# Substitutions in a minibinder against a Rieske domain protein

An arginine flanked by a glutamate and an aspartate sits in a loop of the target, a Rieske domain-containing protein from Pseudomonadales. It offers a binder a positive charge, a long aliphatic stem and backbone groups for hydrogen bonding.

Target sequence: MFVPLERLLNLEEGYRQRFLIKGLPIVLMVIEGKHILFEDRCPHQGASLFQGALTSDSIRCPRHGFEFDVHTGKAVNANCPELKLLNPAYERDRIGIDL

The starting design is a helical minibinder of 94 residues: SMSKKQIDQVFLLIYEVRGKYRHLKGEKGKELRIKGLDELYDMLKKYGASKELKEMVKEHKKTFEEKDLTAEEIKEAGRELSDKLLKEAEEAEQ

Predicted complex (target, then binder):
């Protein structure tokens, strides 16, 4: 089932928004024209990454400073579990996710 | 008439032409947007889109060639195309 998040025409470079879908926090970002979706829960201890600083293609967890590559989910400065990436889906004028 | 997959592809191309790079300044940005409108027209023609939608793309291209539009004006032109396509898709489902 397609769950819409945003109108495509509202997206632009640097877009970042948080959505709560049936209790699941999700972040949508646009980086170099690419649509990045991830579960907004730091793999380390579950902190939100939404306010995290973005450097190059890595987002930094504000609680303990773990950094995750937003394209692969891999931690870049520590040995910890990967960020859970989600696949964007598209239907008509919307970007969203398939559940 | 266009399939669901073709309609989704057109929405994505409208986003690319009118949304994704609307803040890209200078001649390169304008060139990309004009080229994108040509691609959009060709896609609409190939997919058998309505005459009205094809004519809207032609009018938007003329306007863009004659004026330097702001990012907001570029986005709004994309919204006009997107809204028209959405309405046609909804009417076809009725």
């Amino acid at each position: 089932m397609f769950v819409p998040l945003e109108r495509l025409l509202n997206l632009e470079e640097g877009y970042r928004q948080r959505f709560l879908i049936k209790g699941l926090p999700i972040v949508l970002m646009v980086i170099e024209g690419k649509h990045i979706l991830f579960e907004d829960r730091c793999p380390h201890q579950g902190a939100s990454l939404f306010q995290g600083a973005l450097t190059s293609d890595s987002i930094r967890c504000p609680r303990h400073g773990f950094e995750f590559d937003v394209h692969t989910g891999k931690a870049v400065n520590a040995n910890c579990p990967e960020l859970k990436l989600l696949n964007p889906a598209y239907e008509r004028d919307r970007i969203g996710i398939d559940l | 008439s266009m399939s669901k997959k073709q309609i989704d592809q057109v929405f994505l191309l409208i986003y690319e032409v009118r949304g994704k790079y609307r803040h890209l300044k200078g001649e390169k940005g304008k060139e990309l947007r004009i080229k994108g409108l040509d691609e959009l027209y060709d896609m609409l023609k190939k997919y058998g889109a309505s005459k009205e939608l094809k004519e809207m793309v032609k009018e938007h291209k003329k306007t863009f060639e004659e004026k330097d539009l702001t990012a907001e004006e570029i986005k709004e032109a994309g919204r006009e195309l997107s809204d028209k396509l959405l309405k046609e898709a909804e009417e076809a489902e009725q």

Every structure and every effect on binding described here is computed, not measured.

In the binder's helix 1, D8 and F11 meet that arginine, target R92, while L12 and Y15 lie against target L8. Binder R22 and H23 reach target E12. From helix 4, D83 and E93 form salt bridges with target R7 and R92, respectively. Each round alters the running best, which is initially this design.

## Round 1: F11->M/Y15->A

The pair F11->M/Y15->A gives a large predicted loss. In the running best, binder F11 rests against target R92 and D93, while binder Y15 contacts target L8 and L11 and hydrogen-bonds to H35. With both rings gone, the binder cannot be placed reliably, though either substitution could be responsible.

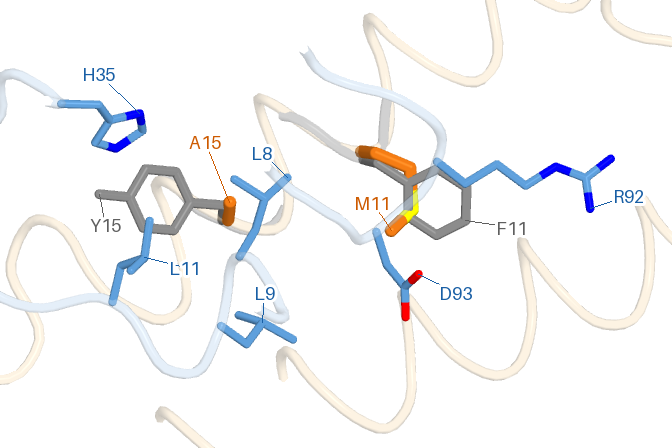
F11->M/Y15->A laid onto the earlier design's pose, with old side chains gray, new ones orange, and target L8, L9, L11, H35, R92 and D93 blue. These views use one predicted model apiece and draw its polar contacts as dashes; the description keeps to bonds found in a majority of the models.

## Round 2: F11->V

With F11->V alone, computed binding goes down sharply, and no dependable complex emerges. Valine is hydrophobic but short and branched, so it probably cannot cover target R92 and D93 as the flat ring does.

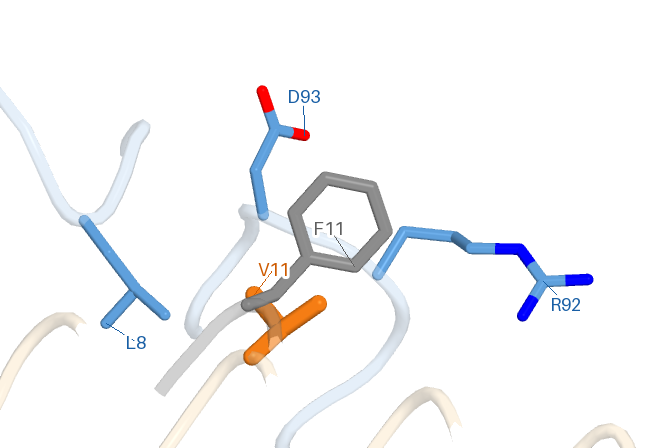
F11->V beside target L8, R92 and D93.

## Round 3: Y15->M

Y15->M greatly reduces predicted binding and leaves the binder's placement uncertain. Methionine could in principle suit target L8 and L11, but it lacks both the ring and the hydroxyl that bonds to target H35. Either feature may matter.

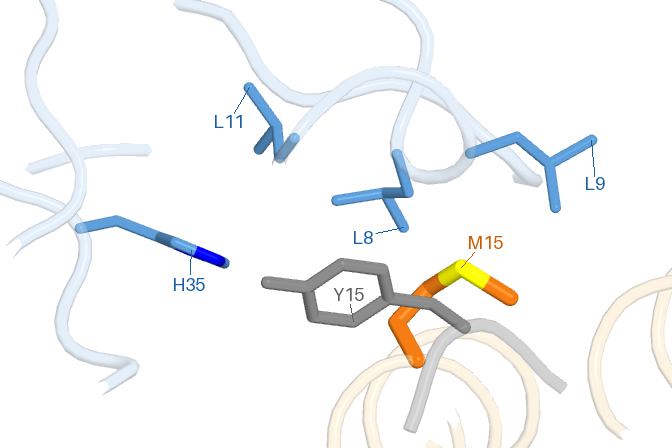
Y15->M among target L8, L9, L11 and H35.

## Round 4: K20->Q/E93->K

Under K20->Q/E93->K, the modelled interface deteriorates severely, with no reliable arrangement remaining. Binder K20 originally touches target G33, and binder E93 pairs with target R92. Reversing the charge opposite that arginine is a plausible cause, although it is not tested alone.

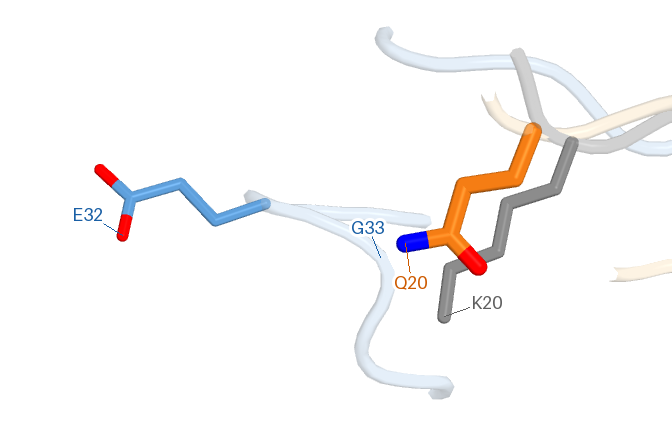
K20->Q near target E32 and G33.

## Round 5: S82->R/L86->W

The S82->R/L86->W variant underperforms in silico. Both original helix 4 residues only graze the target. The new R82 contacts target L9 and forms a salt bridge with target D93, while W86 lies against target R92 and D93. Binder Y15 and K75 also gain contact with target L9. However, R82 approaches the positive target R7, and repulsion or crowding may outweigh these additions.

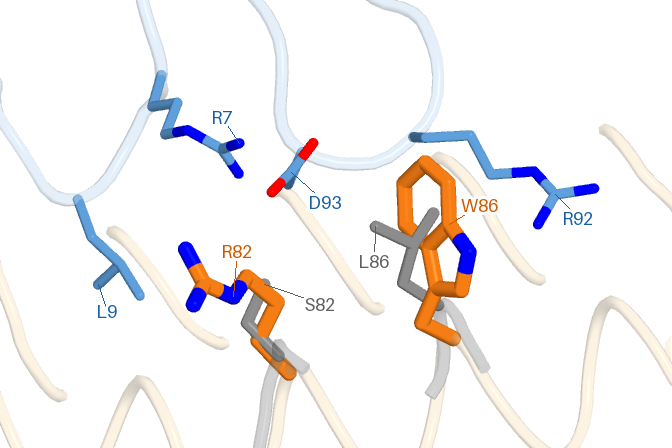
S82->R/L86->W facing target R7, L9, R92 and D93.

## Round 6: S82->V/L86->E

At the same positions, S82->V/L86->E brings a large predicted loss. The variant has no trustworthy docked structure to inspect. Glutamate may be repelled by target D93, and valine is a mediocre helix former, but their effects cannot be separated.

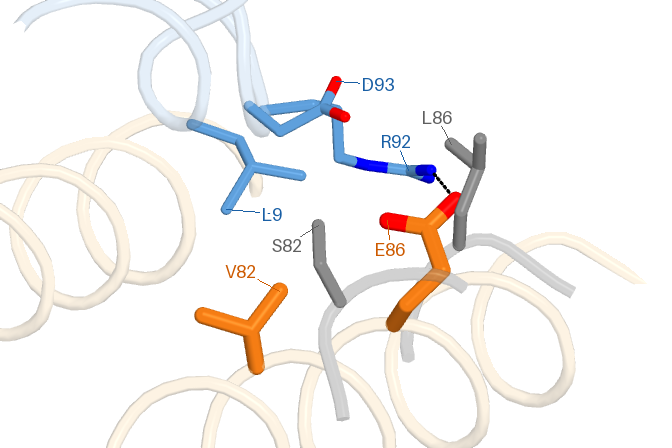
S82->V/L86->E near target L9, R92 and D93.

## Round 7: F11->K/R18->P

Computed binding falls steeply with F11->K/R18->P, and the complex becomes ill defined. Lysine removes the ring that covers target R92 and D93. Binder R18 only brushes target L9, but proline there could distort helix 1, so both substitutions are suspect.

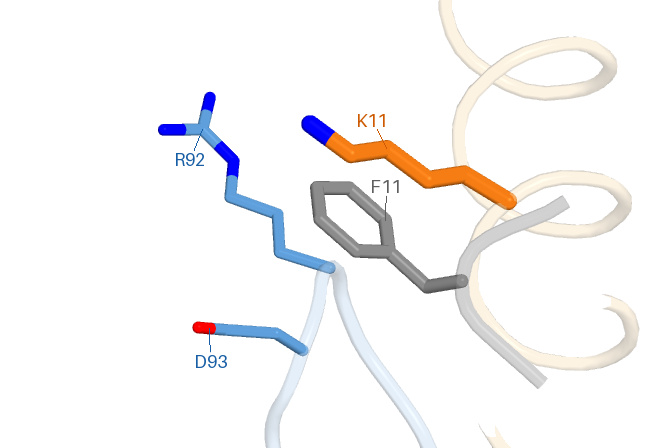
F11->K beside target R92 and D93.

## Round 8: I14->Y

I14->Y strongly reduces predicted binding, leaving no credible placement. The marginal contact of binder I14 with target L9 does not explain this. One possibility is that the larger ring disturbs the binder's own packing.

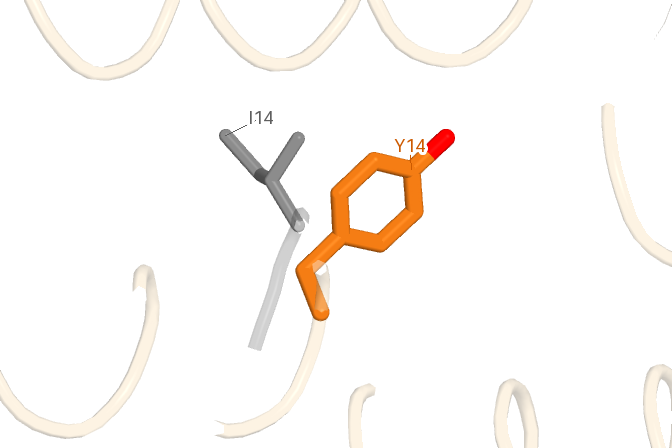
I14->Y, with no target residue close enough to be drawn.

## Round 9: H23->K

With H23->K, the modelled interface deteriorates. Binder H23, in the loop after helix 1, hydrogen-bonds to target E12, whereas lysine finds no lasting partner. Neighbouring binder R22 also loses its hydrogen bond to the backbone of target L11, suggesting that histidine helps position this end of the helix.

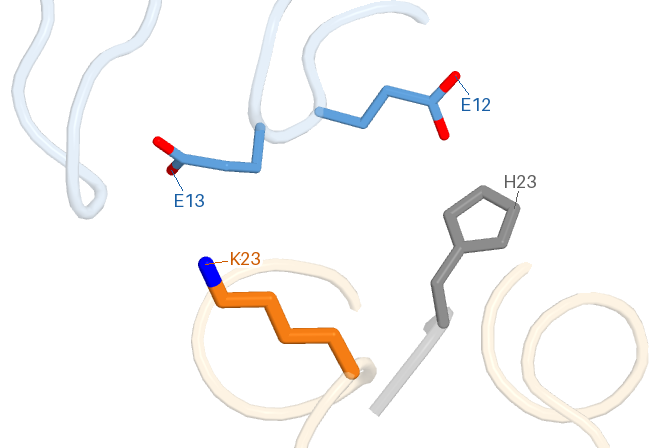
H23->K near target E12 and E13.

## Round 10: L86->I/E93->D

L86->I/E93->D produces a predicted loss. The binder's new aspartate keeps the salt bridge with target R92, and the faint contacts of position 86 shift from target R92 and D93 to R7 and D93. These small differences explain little, although both new residues generally favor helices less than those they replace.

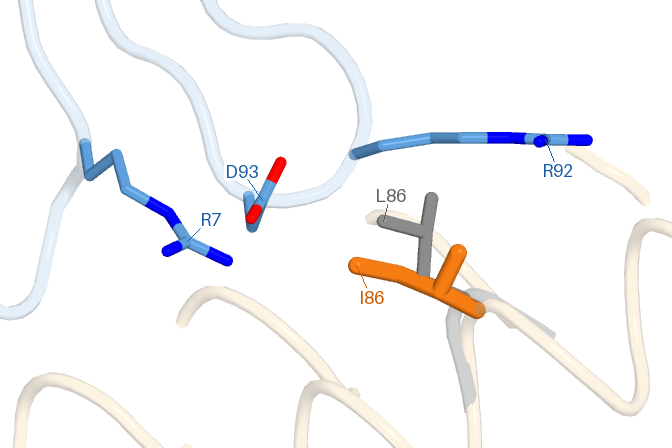
L86->I near target R7, R92 and D93.

## Round 11: D8->N/R79->K

D8->N/R79->K produces a predicted gain and becomes the running best. Like the aspartate before it, binder N8 contacts target E91 and hydrogen-bonds to the backbone of target R92, but it puts no negative charge beside E91. Binder K79 exchanges the arginine's hydrogen bond to target N10 for packing against L9, while staying near target R7. Relief of repulsion at position 8 is a reasonable inference, but either substitution could supply the gain.

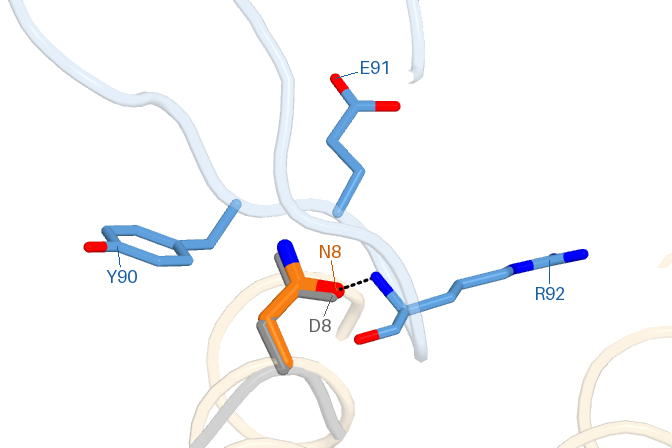
D8->N beside target Y90, E91 and R92.

## Round 12: F11->Y

F11->Y sends computed binding far below that of the new running best, and the binder no longer docks convincingly. Only a hydroxyl is added. The fit against target R92 and D93 may leave it no room or no bonding partner. Taken with the valine result, this suggests a need for a side chain that is both flat and nonpolar.

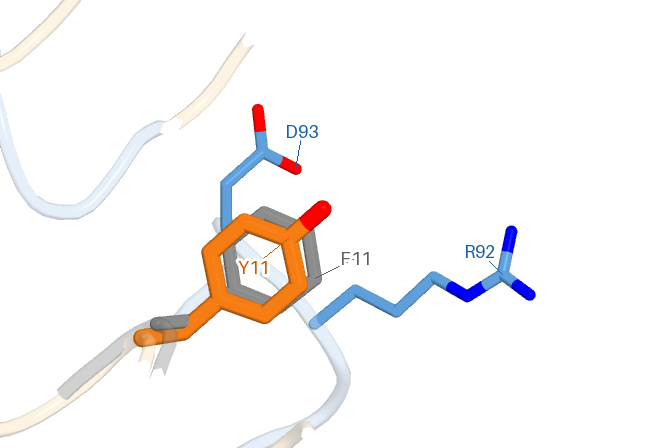
F11->Y beside target R92 and D93.

## Round 13: Y15->D/L86->H

The Y15->D/L86->H variant underperforms badly in silico, with no settled binding geometry. Aspartate puts a short, charged group where the ring meets target L8, L11 and H35, which is probably costly. Binder L86 leans on target R92 in the running best, so its replacement may contribute too.

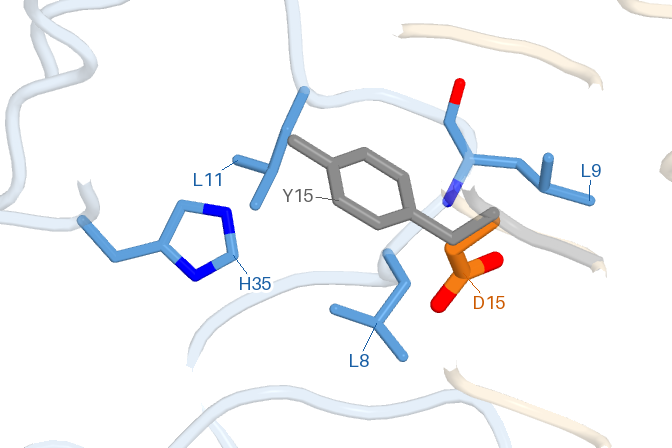
Y15->D laid onto the earlier design's pose, with target L8, L9, L11 and H35.

## Round 14: L32->E

A large predicted loss follows L32->E. Neither residue at this helix 2 position keeps contact with the target, yet binder R22 loses its hydrogen bond to the backbone of target L11, and binder H23 loses its bond to target E12. A new contact between binder R18 and target L9 does not compensate. The leucine may support the end of helix 1 and its loop from within the binder.

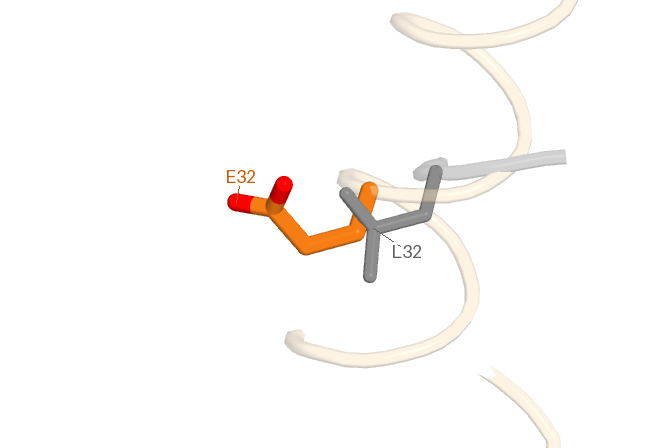
L32->E, with no target residue near enough to show.

## Round 15: H23->K

Made now alongside N8 and K79, H23->K greatly reduces predicted binding. This time lysine forms a salt bridge with target E12. Binder N8 gains a hydrogen bond to the backbone of target Y90, and binder R18 contacts target L9 and bonds to its backbone. As in round 9, however, binder R22 loses its bond to the backbone of target L11. That shared loss suggests local geometry matters more here than complementary charge.

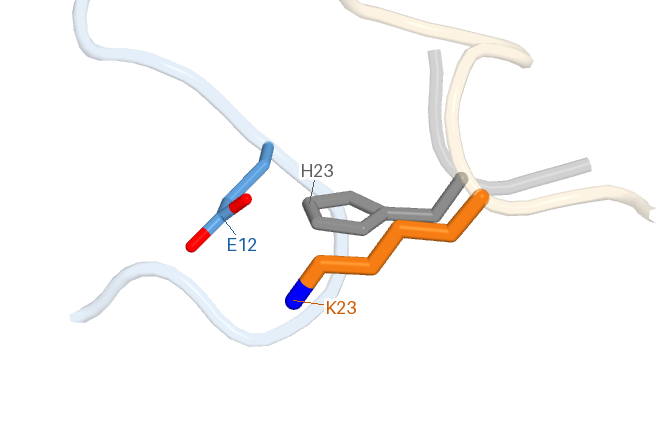
H23->K beside target E12.

## Round 16: R18->Y

With R18->Y, computed binding goes up, and the substitution is carried forward. Tyrosine, like arginine, only skims target L9. The differences lie nearby: binder R22 gains a hydrogen bond to the backbone of target L9, while binder K20 loses contact with target G33. The benefit may be indirect, with the neutral ring letting R22 settle against the target backbone.

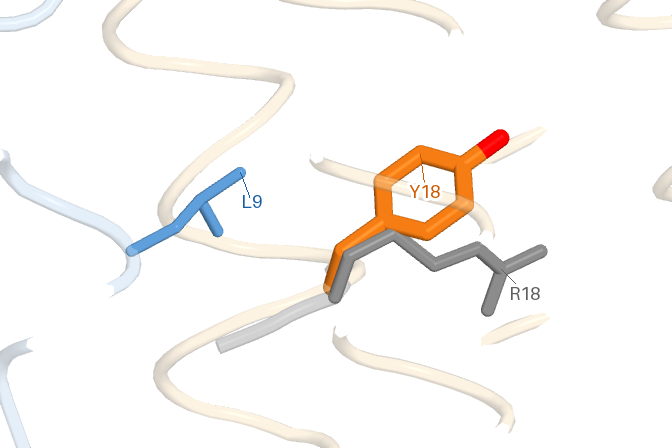
R18->Y near target L9.

## Round 17: N8->R/I14->K

The modelled interface deteriorates severely under N8->R/I14->K, and the binder's position is unresolved. Arginine might complement target E91, but may be too long to reproduce the bond from binder N8 to the backbone of target R92. Lysine at position 14 could also upset the binder's packing, as proposed for tyrosine.

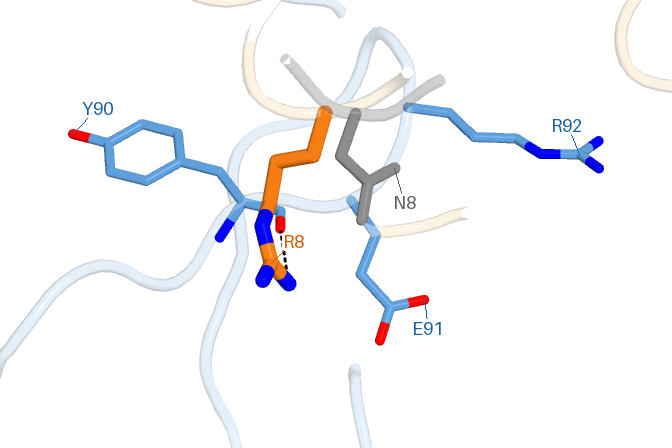
N8->R beside target Y90, E91 and R92.

## Round 18: K25->F/K79->R

After K25->F/K79->R, predicted binding is essentially unchanged, and the running best stays. Binder loop position 25 has no persistent target contact with either residue. Binder K79 by now contacts target L9 and hydrogen-bonds to N10; arginine gives up both and sits near the like charge of target R7. Meanwhile, binder K75 bonds to target N10 and binder K20 touches target G33 again, perhaps balancing the losses.

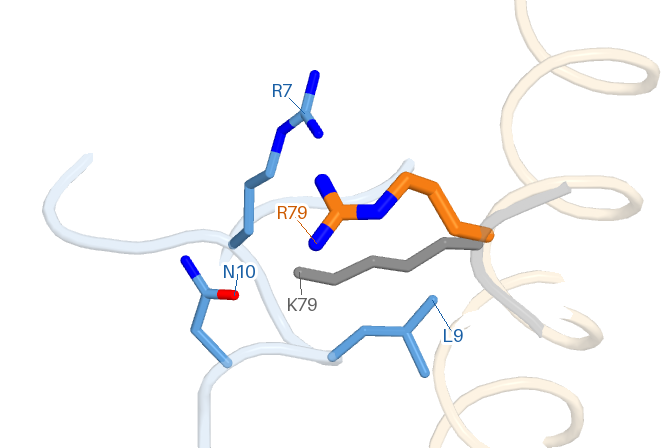
K79->R near target R7, L9 and N10.

## The final design: D8->N/R18->Y/R79->K

The best design overall combines the substitutions of rounds 11 and 16: SMSKKQINQVFLLIYEVYGKYRHLKGEKGKELRIKGLDELYDMLKKYGASKELKEMVKEHKKTFEEKDLTAEEIKEAGKELSDKLLKEAEEAEQ

It far outperforms the starting design in silico, and its interface is predicted with confidence.

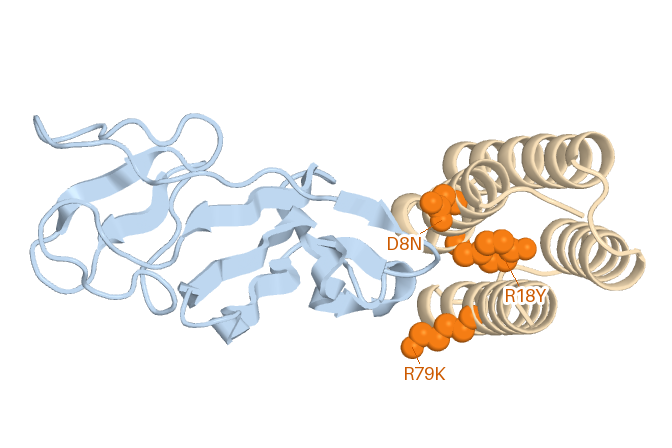
The whole final complex, with the target pale blue, the binder pale orange and the side chains that differ from the start as orange spheres.

## What this target wants from a binder

The predictions favor an interface built on the rings of helix 1: phenylalanine at position 11 against target R92 and D93, and tyrosine at 15 against target L8, L11 and H35. Every variant altered at either position shows a large predicted loss. Further along, they favor binder R22 and H23 engaging target E12, with R22 also bonded to the backbone of target L9 and L11, an arrangement that tyrosine at 18 appears to assist.

A small neutral hydrogen-bonding residue at binder position 8, beside target E91, is favored together with lysine at 79, beside target L9 and N10. The preferred helix 4 also keeps the acidic D83 and E93 opposite target R7 and R92, a small serine at 82 and leucine at 86.

The predictions argue against replacing binder I14 or L32, despite their scant contact with the target, and against lysine at 23. The paired substitutions suggest, less firmly, avoiding bulk or charge at 82 and 86, positive charge at 93 and proline in helix 1. Added contacts are not favored when they come at the expense of the existing hydrogen bonds to the target's backbone.